# Fitting an antibody to a DUF6377 domain-containing protein

The antibody Fv studied here covers a short helix and the surrounding loops of a DUF6377 domain-containing protein from Duncaniella, and reaches the end of the target chain.

Target sequence: FMDEQRDKFDEIFDETFLAIYPGFITGLNHLLLPDKQIVLSSPNVLSTELRVLAFMRLGVDDTARIARFLGVSTNTIYTYRNKFRNMAVERETFDSDVMQIGVMK

Starting antibody: VH: EVQLVESGGGLVKPGGSLKLSCAASGFTFSKSLMSWVRQTPEKRLEWVAMIYPRKDVKYYPDSVKGRFTISRDNAKNTLYLQMSSLRSEDTAMYYCARDLNYGGAEYWGQGTLVTVSS VL: DIQMTQSPASQSASLGESVTITCLASQTISNQLAWYQQKPGKSPQLLIYAASNLVDGVPSRFSGSGSGTKFSFKISSLQAEDFVSYYCQQEAKYPYTFGGGTKLEIK

Structure prediction before any mutation:
Amino acid sequence: FMDEQRDKFDEIFDETFLAIYPGFITGLNHLLLPDKQIVLSSPNVLSTELRVLAFMRLGVDDTARIARFLGVSTNTIYTYRNKFRNMAVERETFDSDVMQIGVMK
Amino acid sequence: EVQLVESGGGLVKPGGSLKLSCAASGFTFSKSLMSWVRQTPEKRLEWVAMIYPRKDVKYYPDSVKGRFTISRDNAKNTLYLQMSSLRSEDTAMYYCARDLNYGGAEYWGQGTLVTVSS
Amino acid sequence: DIQMTQSPASQSASLGESVTITCLASQTISNQLAWYQQKPGKSPQLLIYAASNLVDGVPSRFSGSGSGTKFSFKISSLQAEDFVSYYCQQEAKYPYTFGGGTKLEIK
Repeated sequence: FMDEQRDKFDEIFDETFLAIYPGFITGLNHLLLPDKQIVLSSPNVLSTELRVLAFMRLGVDDTARIARFLGVSTNTIYTYRNKFRNMAVERETFDSDVMQIGVMK
Repeated sequence: EVQLVESGGGLVKPGGSLKLSCAASGFTFSKSLMSWVRQTPEKRLEWVAMIYPRKDVKYYPDSVKGRFTISRDNAKNTLYLQMSSLRSEDTAMYYCARDLNYGGAEYWGQGTLVTVSS
Repeated sequence: DIQMTQSPASQSASLGESVTITCLASQTISNQLAWYQQKPGKSPQLLIYAASNLVDGVPSRFSGSGSGTKFSFKISSLQAEDFVSYYCQQEAKYPYTFGGGTKLEIK
């Protein structure tokens, strides 16, 4: 059904994104509190929550666009982004910091 | 050019204290996650402290927790490691390192030797 | 803590040969593994991040592979300067633990 097509799309997205940004999860973990660290249970498989951050890293900041792409409500996107901000070392800069993962300055 | 220069190592008796410094230059120190890593005489590498750009967020392994304190002075571009209640097993070369924001520590200092001996 | 079991502890080889070093993690670390080279009297130098990605300026004879719990580091066509020590490090869970190291010696 639609679930099968969404799973195939998500699989291709995850693999492609992590090929471009292989250090993304490690870089994200540098932004999160020591007790809030993330480890993927499967290589090259992102959770829907993590795909929100992946879209932000790709420059897609529009909540409505991310929600449509992921097949969830805009409320869900706000909930996921707030969850990560609450896990962050520096809540106020978290969103911009995610967009700079892999850029050293 | 990125440079990290450790200092403050030396000989100290068990139970003593020592403060290490790491002078940083060539990068935005205040936005960098910084670590102390030690290498024992047996050549084992041990990560012993990490400090986030926000100086009140730190992490220590159990082996040094309560005895070591990492700190930073972002105005002076300097990283510190305050060591107390030192033990013979703390004898090591102590390196400061700058982590990349996508994995690994690309820049290390040359280290400062700490010897804890009677 | 995540245990990193690195093997072999030492390896002899000749110039031009290939060698492979293995690290096993006690639990999944996804791709969150780095490889370091350390020359005598020097600090460690990062060669590979995220299991398989070479740091800029690292020669292409170095490569890394693996994910989950088993990782490999390979040096093809060994050069004289490669007969030094190598370490893996996991970056999945604090404390970020290292493998025990591998010393390469020329035959």

Numbering runs sequentially along each chain and follows no antibody scheme. All structures and outcomes below are computed predictions, untested at the bench. Each step makes several swaps in the template, the best design so far, so its outcome belongs to the whole set.

## Step 1

Problem: Light-chain E91 rests on target T26, and light-chain A92 on target V39. What follows from E to K at position 91 and A to L at position 92?

Solution: The pair is predicted to be severely damaging, and the template stays. No reliable pose emerges, so charge reversal and crowding are only possible explanations.

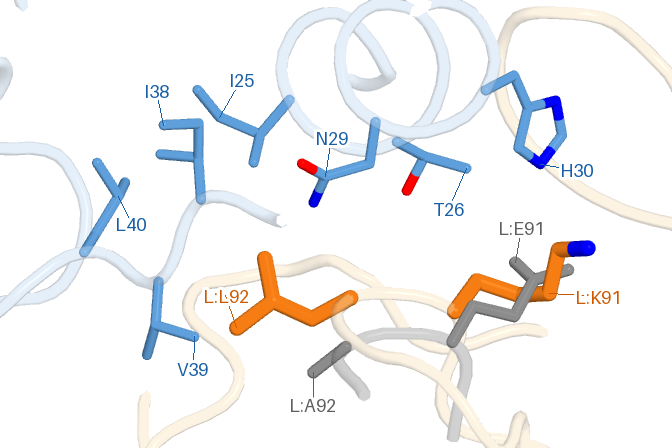
Light-chain E to K at position 91 and A to L at position 92 near target T26 and V39, with old side chains gray, new ones orange and target residues blue. Here and below, any dashes link polar atoms that lie close in one sampled model; some don't hold up in repeat predictions, and the text doesn't count them.

## Step 2

Problem: Heavy-chain R98 hydrogen-bonds to target K105's backbone, light-chain S30 grazes target L40, and light-chain Q32 hydrogen-bonds to target T26. How do R to E at position 98, S to T at position 30 and Q to Y at position 32 fare?

Solution: They are predicted to be damaging. E98 forms a salt bridge with target K105, T30 bonds to target L40's backbone, and Y32 meets target I25 and V39. Lost hydrogen bonds to target T26 and P22 may outweigh these gains.

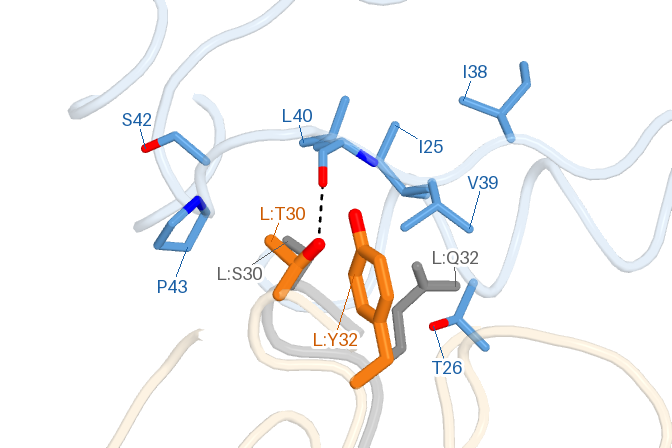
Light-chain Y32 and T30 swaps near target I25, T26, V39 and L40.

## Step 3

Problem: Heavy-chain T28 has no steady contact, heavy-chain R54 bonds to target V89's backbone, and light-chain S30 grazes target L40. What about T to R at position 28, R to H at position 54 and S to R at position 30?

Solution: Severe damage is predicted. The complex cannot be placed confidently, so contacts offer no explanation.

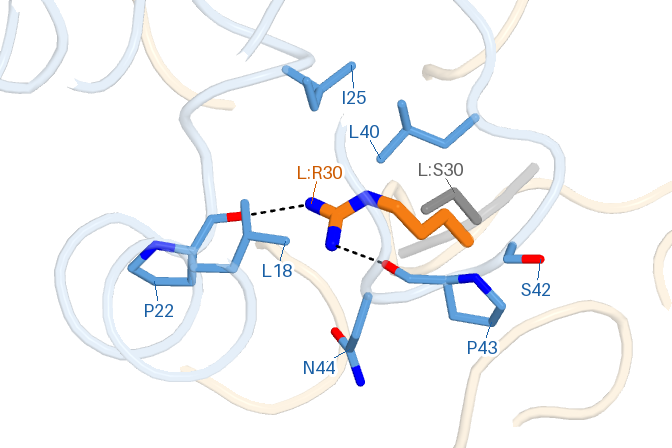
The light-chain R30 swap near target L40 and P43.

## Step 4

Problem: Heavy-chain Y52 and V57 lie against target P34 and V89, and Y52 also bonds to target L32's backbone. What do Y to F at position 52 and V to R at position 57 do?

Solution: These swaps are predicted to be damaging. F52 moves to target H30, R57 keeps only target V89, and heavy-chain R54 loses its backbone bond. Removing a hydroxyl while adding a long side chain may unseat this loop.

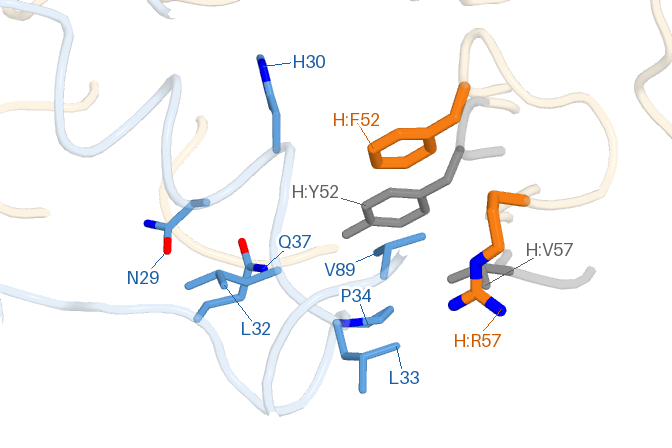
Heavy-chain F52 and R57 swaps near target H30, L32, P34 and V89.

## Step 5

Problem: Heavy-chain Y102 touches target G23 and G102, light-chain Q32 bonds to target T26, and light-chain Y94 covers target P34 and Q37. What comes of Y to F at position 102, Q to E at position 32 and Y to V at position 94?

Solution: The predicted effect is damaging. F102 and E32 keep those partners, but V94 scarcely reaches its own, suggesting that valine is too short.

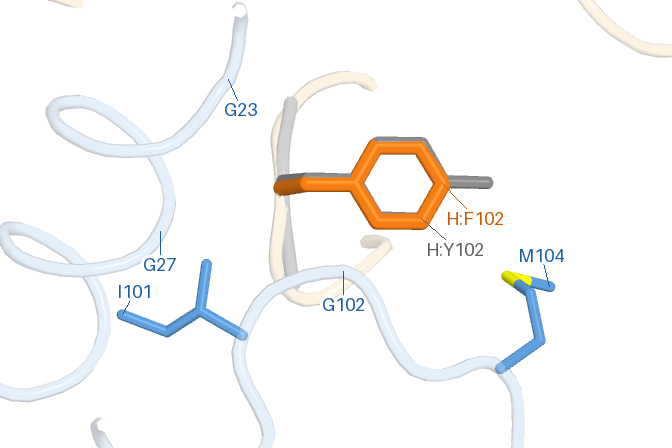
The heavy-chain F102 swap near target G23 and G102.

## Step 6

Problem: Light-chain A50 touches target P22, E91 target T26, and Y94 target P34 and Q37. How do A to T at position 50, E to G at position 91 and Y to W at position 94 fare?

Solution: The set is predicted to be highly damaging and gives no dependable pose. A flexible glycine and a bulky tryptophan might distort their shared loop.

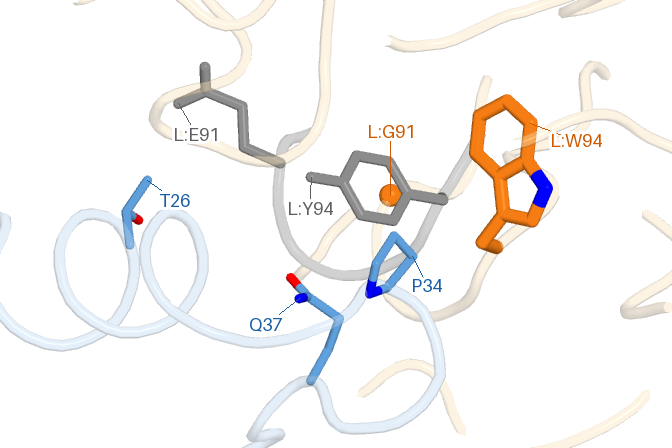
Light-chain W94 and G91 swaps near target T26, P34 and Q37.

## Step 7

Problem: Heavy-chain T28 lacks a steady partner, while L33 meets target H30 and Y59 target P34. What follows from T to W at position 28, L to S at position 33 and Y to L at position 59?

Solution: They are predicted to be tolerated, with no clear change, so the template stays. W28 packs against target K105 and bonds to it backbone to backbone, L59 keeps target P34, and S33 loses contact. The gain may offset this loss and reduced packing around target P34.

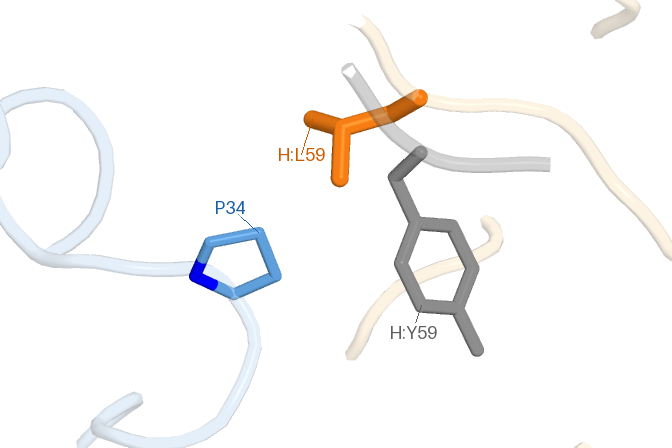
The heavy-chain L59 swap beside target P34.

## Step 8

Problem: Heavy-chain L33 touches target H30, heavy-chain N101 bonds to the target backbone at Q100 and G102, and light-chain N31 does so at P22. What about L to W at position 33, N to D at position 101 and N to K at position 31?

Solution: Predicted to be advantageous, this design becomes the template. W33 bonds to target H30's backbone and lies against H30 and L31. D101 bonds to the target backbone at G27 and G102, while K31 meets target P43 and bonds to N44. Tryptophan's broad ring and hydrogen-bond donor may suit the helix end, and lysine's reach may also help.

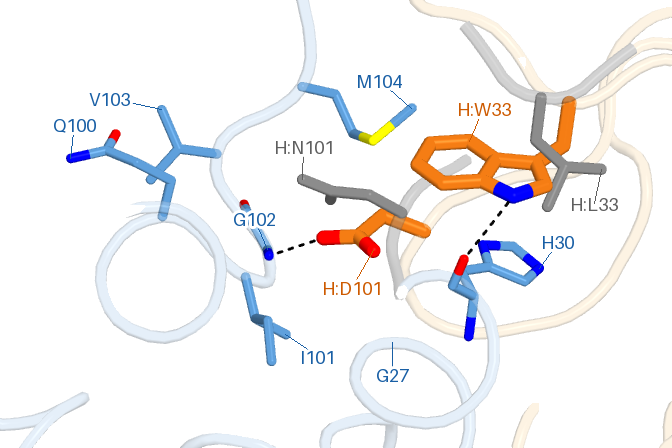
Heavy-chain W33 and D101 swaps near target G27, H30 and G102.

## Step 9

Problem: Heavy-chain K31 brushes target K105, and light-chain E91 now has no steady contact. What do K to I at position 31 and E to D at position 91 do?

Solution: The pair is predicted to be tolerated but neutral, and is not kept. I31 has no stable partner and D91 only grazes target T26, so probably little is at stake.

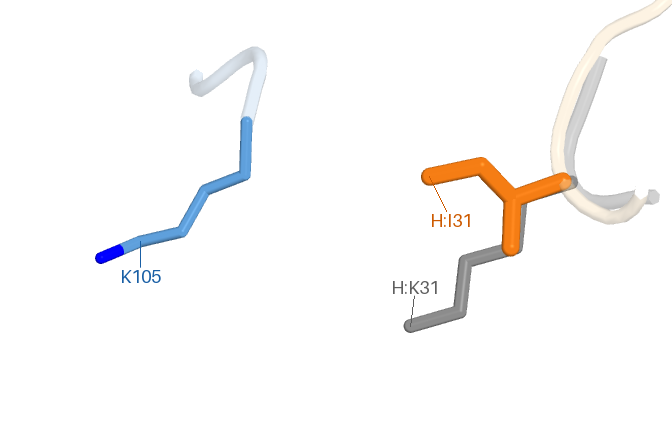
The heavy-chain I31 swap near target K105.

## Step 10

Problem: Heavy-chain W33 holds target H30 and L31, heavy-chain D101 bonds to target G27 and G102, and light-chain K31 reaches target P43 and N44. How do W to Y at position 33, D to N at position 101 and K to N at position 31 fare?

Solution: Together they are predicted to be damaging. Y33 keeps target H30 but not L31, N101 keeps the bond to target G27 but not G102, and N31 returns to target P22. Tyrosine apparently cannot stand in for the template's trio.

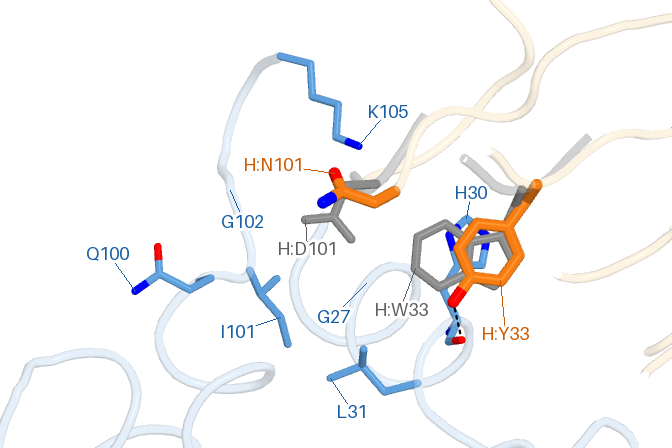
Heavy-chain Y33 and N101 swaps near target G27, H30, L31 and G102.

## Step 11

Problem: Heavy-chain W33 holds target H30 and L31, and heavy-chain Y102 rests on target G23. What comes of W to G at position 33 and Y to F at position 102?

Solution: A strongly damaging effect is predicted. F102 adds target Y21, I101 and G102, but G33 makes no steady contact. Losing tryptophan's packing and hydrogen bond is a plausible cost, though neither swap is isolated.

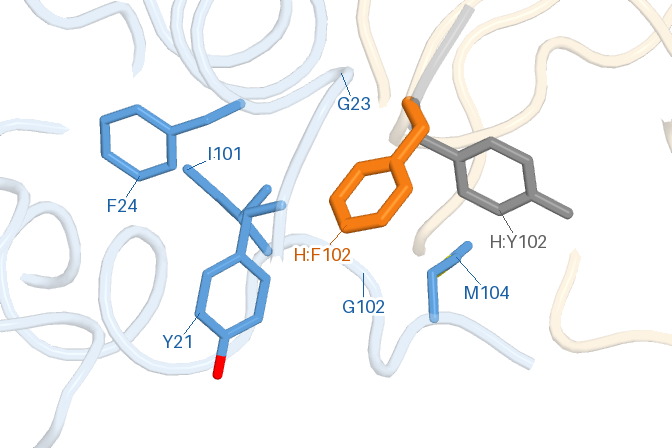
The heavy-chain F102 swap near target Y21, G23, I101 and G102.

## Step 12

Problem: Heavy-chain R98 leans on target K105, heavy-chain L100 grazes target H30 and M104, and light-chain A50 touches target P22. What about R to Y at position 98, L to S at position 100 and A to V at position 50?

Solution: The set is predicted to be advantageous and enters the template. Y98 only brushes target K105, S100's backbone bonds to target H30, and V50 stays on target P22. Serine may let its loop settle, and valine may cover the nonpolar proline ring better.

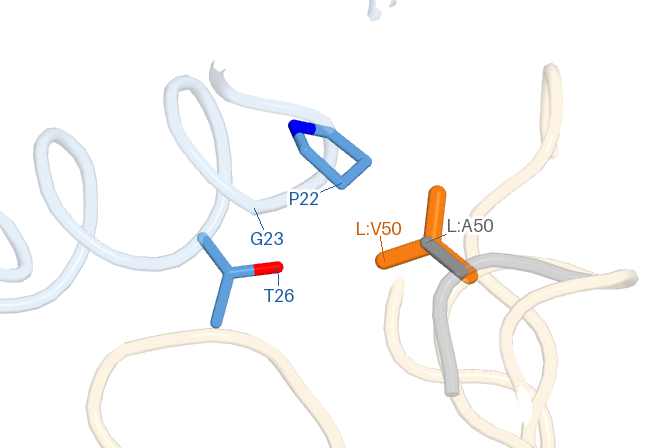
The light-chain V50 swap near target P22, G23 and T26.

## Step 13

Problem: Heavy-chain W33 holds target H30, heavy-chain G103 skims target T26, and light-chain V50 covers target P22. What follows from W to P at position 33, G to E at position 103 and V to A at position 50?

Solution: These swaps are predicted to be severely damaging. E103 meets target G23 and A50 keeps target P22, but P33 loses contact and heavy-chain D101 loses its bond to target G27. The hold on the helix probably loosens.

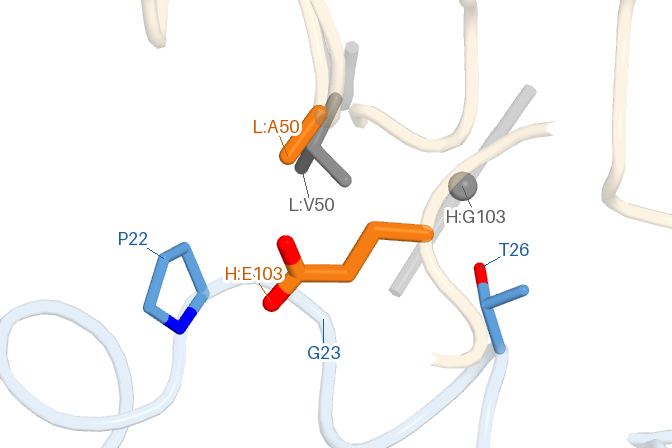
Light-chain A50 and heavy-chain E103 swaps near target P22, G23 and T26.

## Step 14

Problem: Heavy-chain V57 touches target P34 and V89, and light-chain Y94 covers target P34 and Q37. What do V to P at position 57 and Y to D at position 94 do?

Solution: Heavy damage is predicted. P57 disengages, D94 hardly reaches the target, and heavy-chain R54 loses target V89. Stripping nonpolar cover from target P34 is a likely cause.

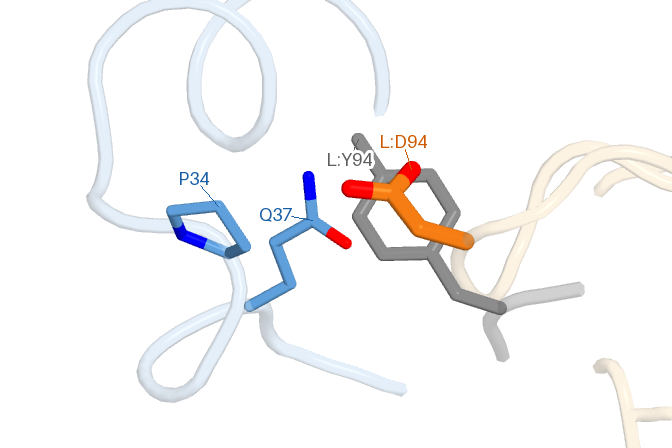
The light-chain D94 swap near target P34 and Q37.

## Step 15

Problem: Heavy-chain G103 skims target T26, while light-chain Y94 spans target P34 and Q37. How do G to H at position 103 and Y to V at position 94 fare?

Solution: The pair is predicted to be highly damaging. H103 finds no steady partner, and V94 retains only target P34. Histidine may restrict its loop, while valine lacks tyrosine's reach.

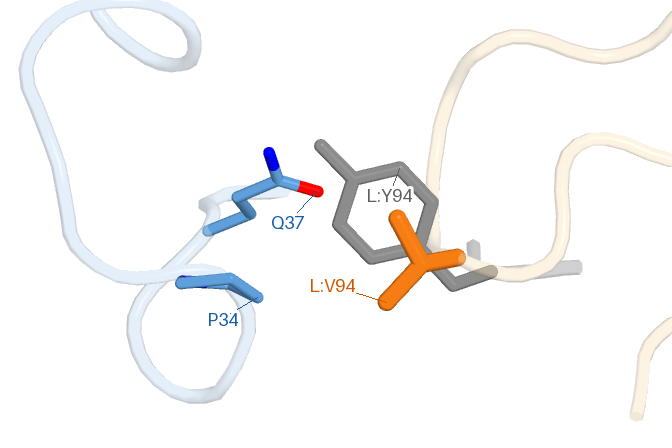
The light-chain V94 swap near target P34 and Q37.

## Step 16

Problem: Light-chain S30 sits against target L40, and light-chain N53 against target P22. What comes of S to V at position 30 and N to K at position 53?

Solution: The predicted effect is severely damaging. Both keep their partners, and V30 adds target P43. Light-chain A92 loses target V39, but the contacts do not explain so large a drop.

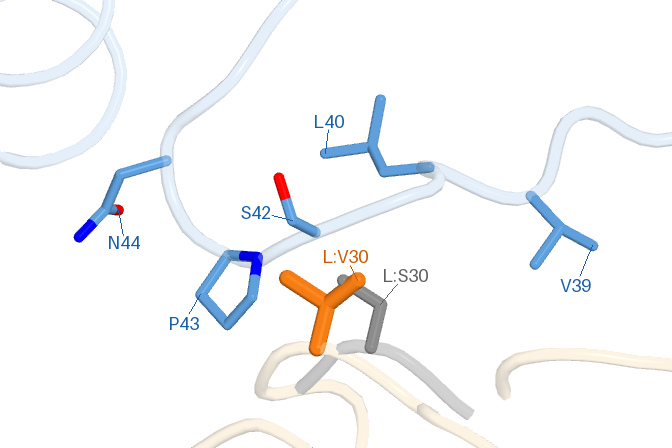
The light-chain V30 swap near target V39, L40 and P43.

## Step 17

Problem: Heavy-chain D99 brushes target H30, and light-chain E91 has no steady partner. What about D to E at position 99 and E to D at position 91?

Solution: This pair is predicted to be advantageous and is kept. E99 still only brushes target H30, and D91 remains unengaged. Both swaps alter length while preserving charge, and their contacts leave the gain unexplained.

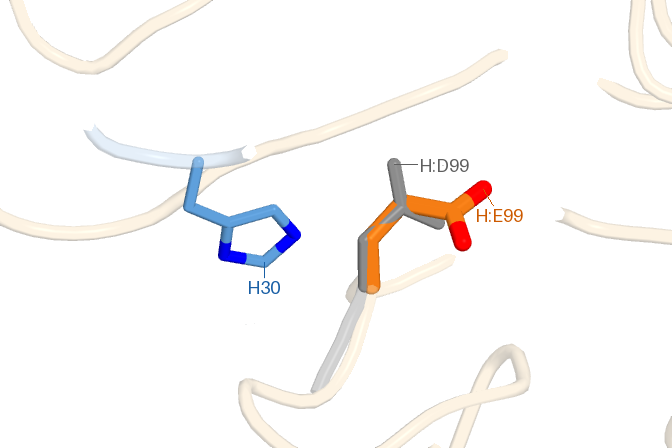
The heavy-chain E99 swap near target H30.

## The resulting design

Step 17 gives the best design, predicted to be far better than the start, with a confidently modelled interface. It carries forward heavy-chain W33, Y98, E99, S100 and D101, and light-chain K31, V50 and D91.

Final antibody: VH: EVQLVESGGGLVKPGGSLKLSCAASGFTFSKSWMSWVRQTPEKRLEWVAMIYPRKDVKYYPDSVKGRFTISRDNAKNTLYLQMSSLRSEDTAMYYCAYESDYGGAEYWGQGTLVTVSS VL: DIQMTQSPASQSASLGESVTITCLASQTISKQLAWYQQKPGKSPQLLIYVASNLVDGVPSRFSGSGSGTKFSFKISSLQAEDFVSYYCQQDAKYPYTFGGGTKLEIK

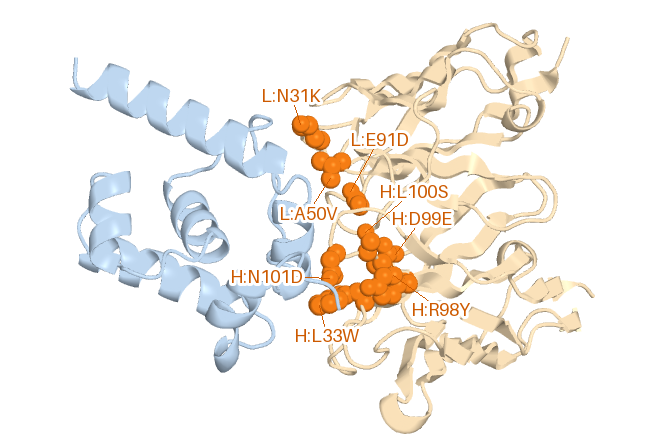
The final complex, with the target pale blue, the binder pale orange and side chains that differ from the start as orange spheres.

## What this target wants

At the helix, the predictions favor a large aromatic hydrogen-bond donor, heavy-chain W33, against target H30, with heavy-chain D101 bonding to target G27 and H30. Around target P34, Q37 and V89, they favor tyrosines at heavy-chain 52 and light-chain 94 and a compact nonpolar heavy-chain V57, while positively charged heavy-chain R54 pairs with target E90. They also favor nonpolar light-chain V50 on target P22, a long donor such as light-chain K31 for target N44, and an acidic residue at light-chain 91.

The predictions argue against shrinking heavy-chain W33, enlarging heavy-chain G103, or replacing light-chain Y94 or S30. Because the swaps always come in groups, each of these preferences is an inference.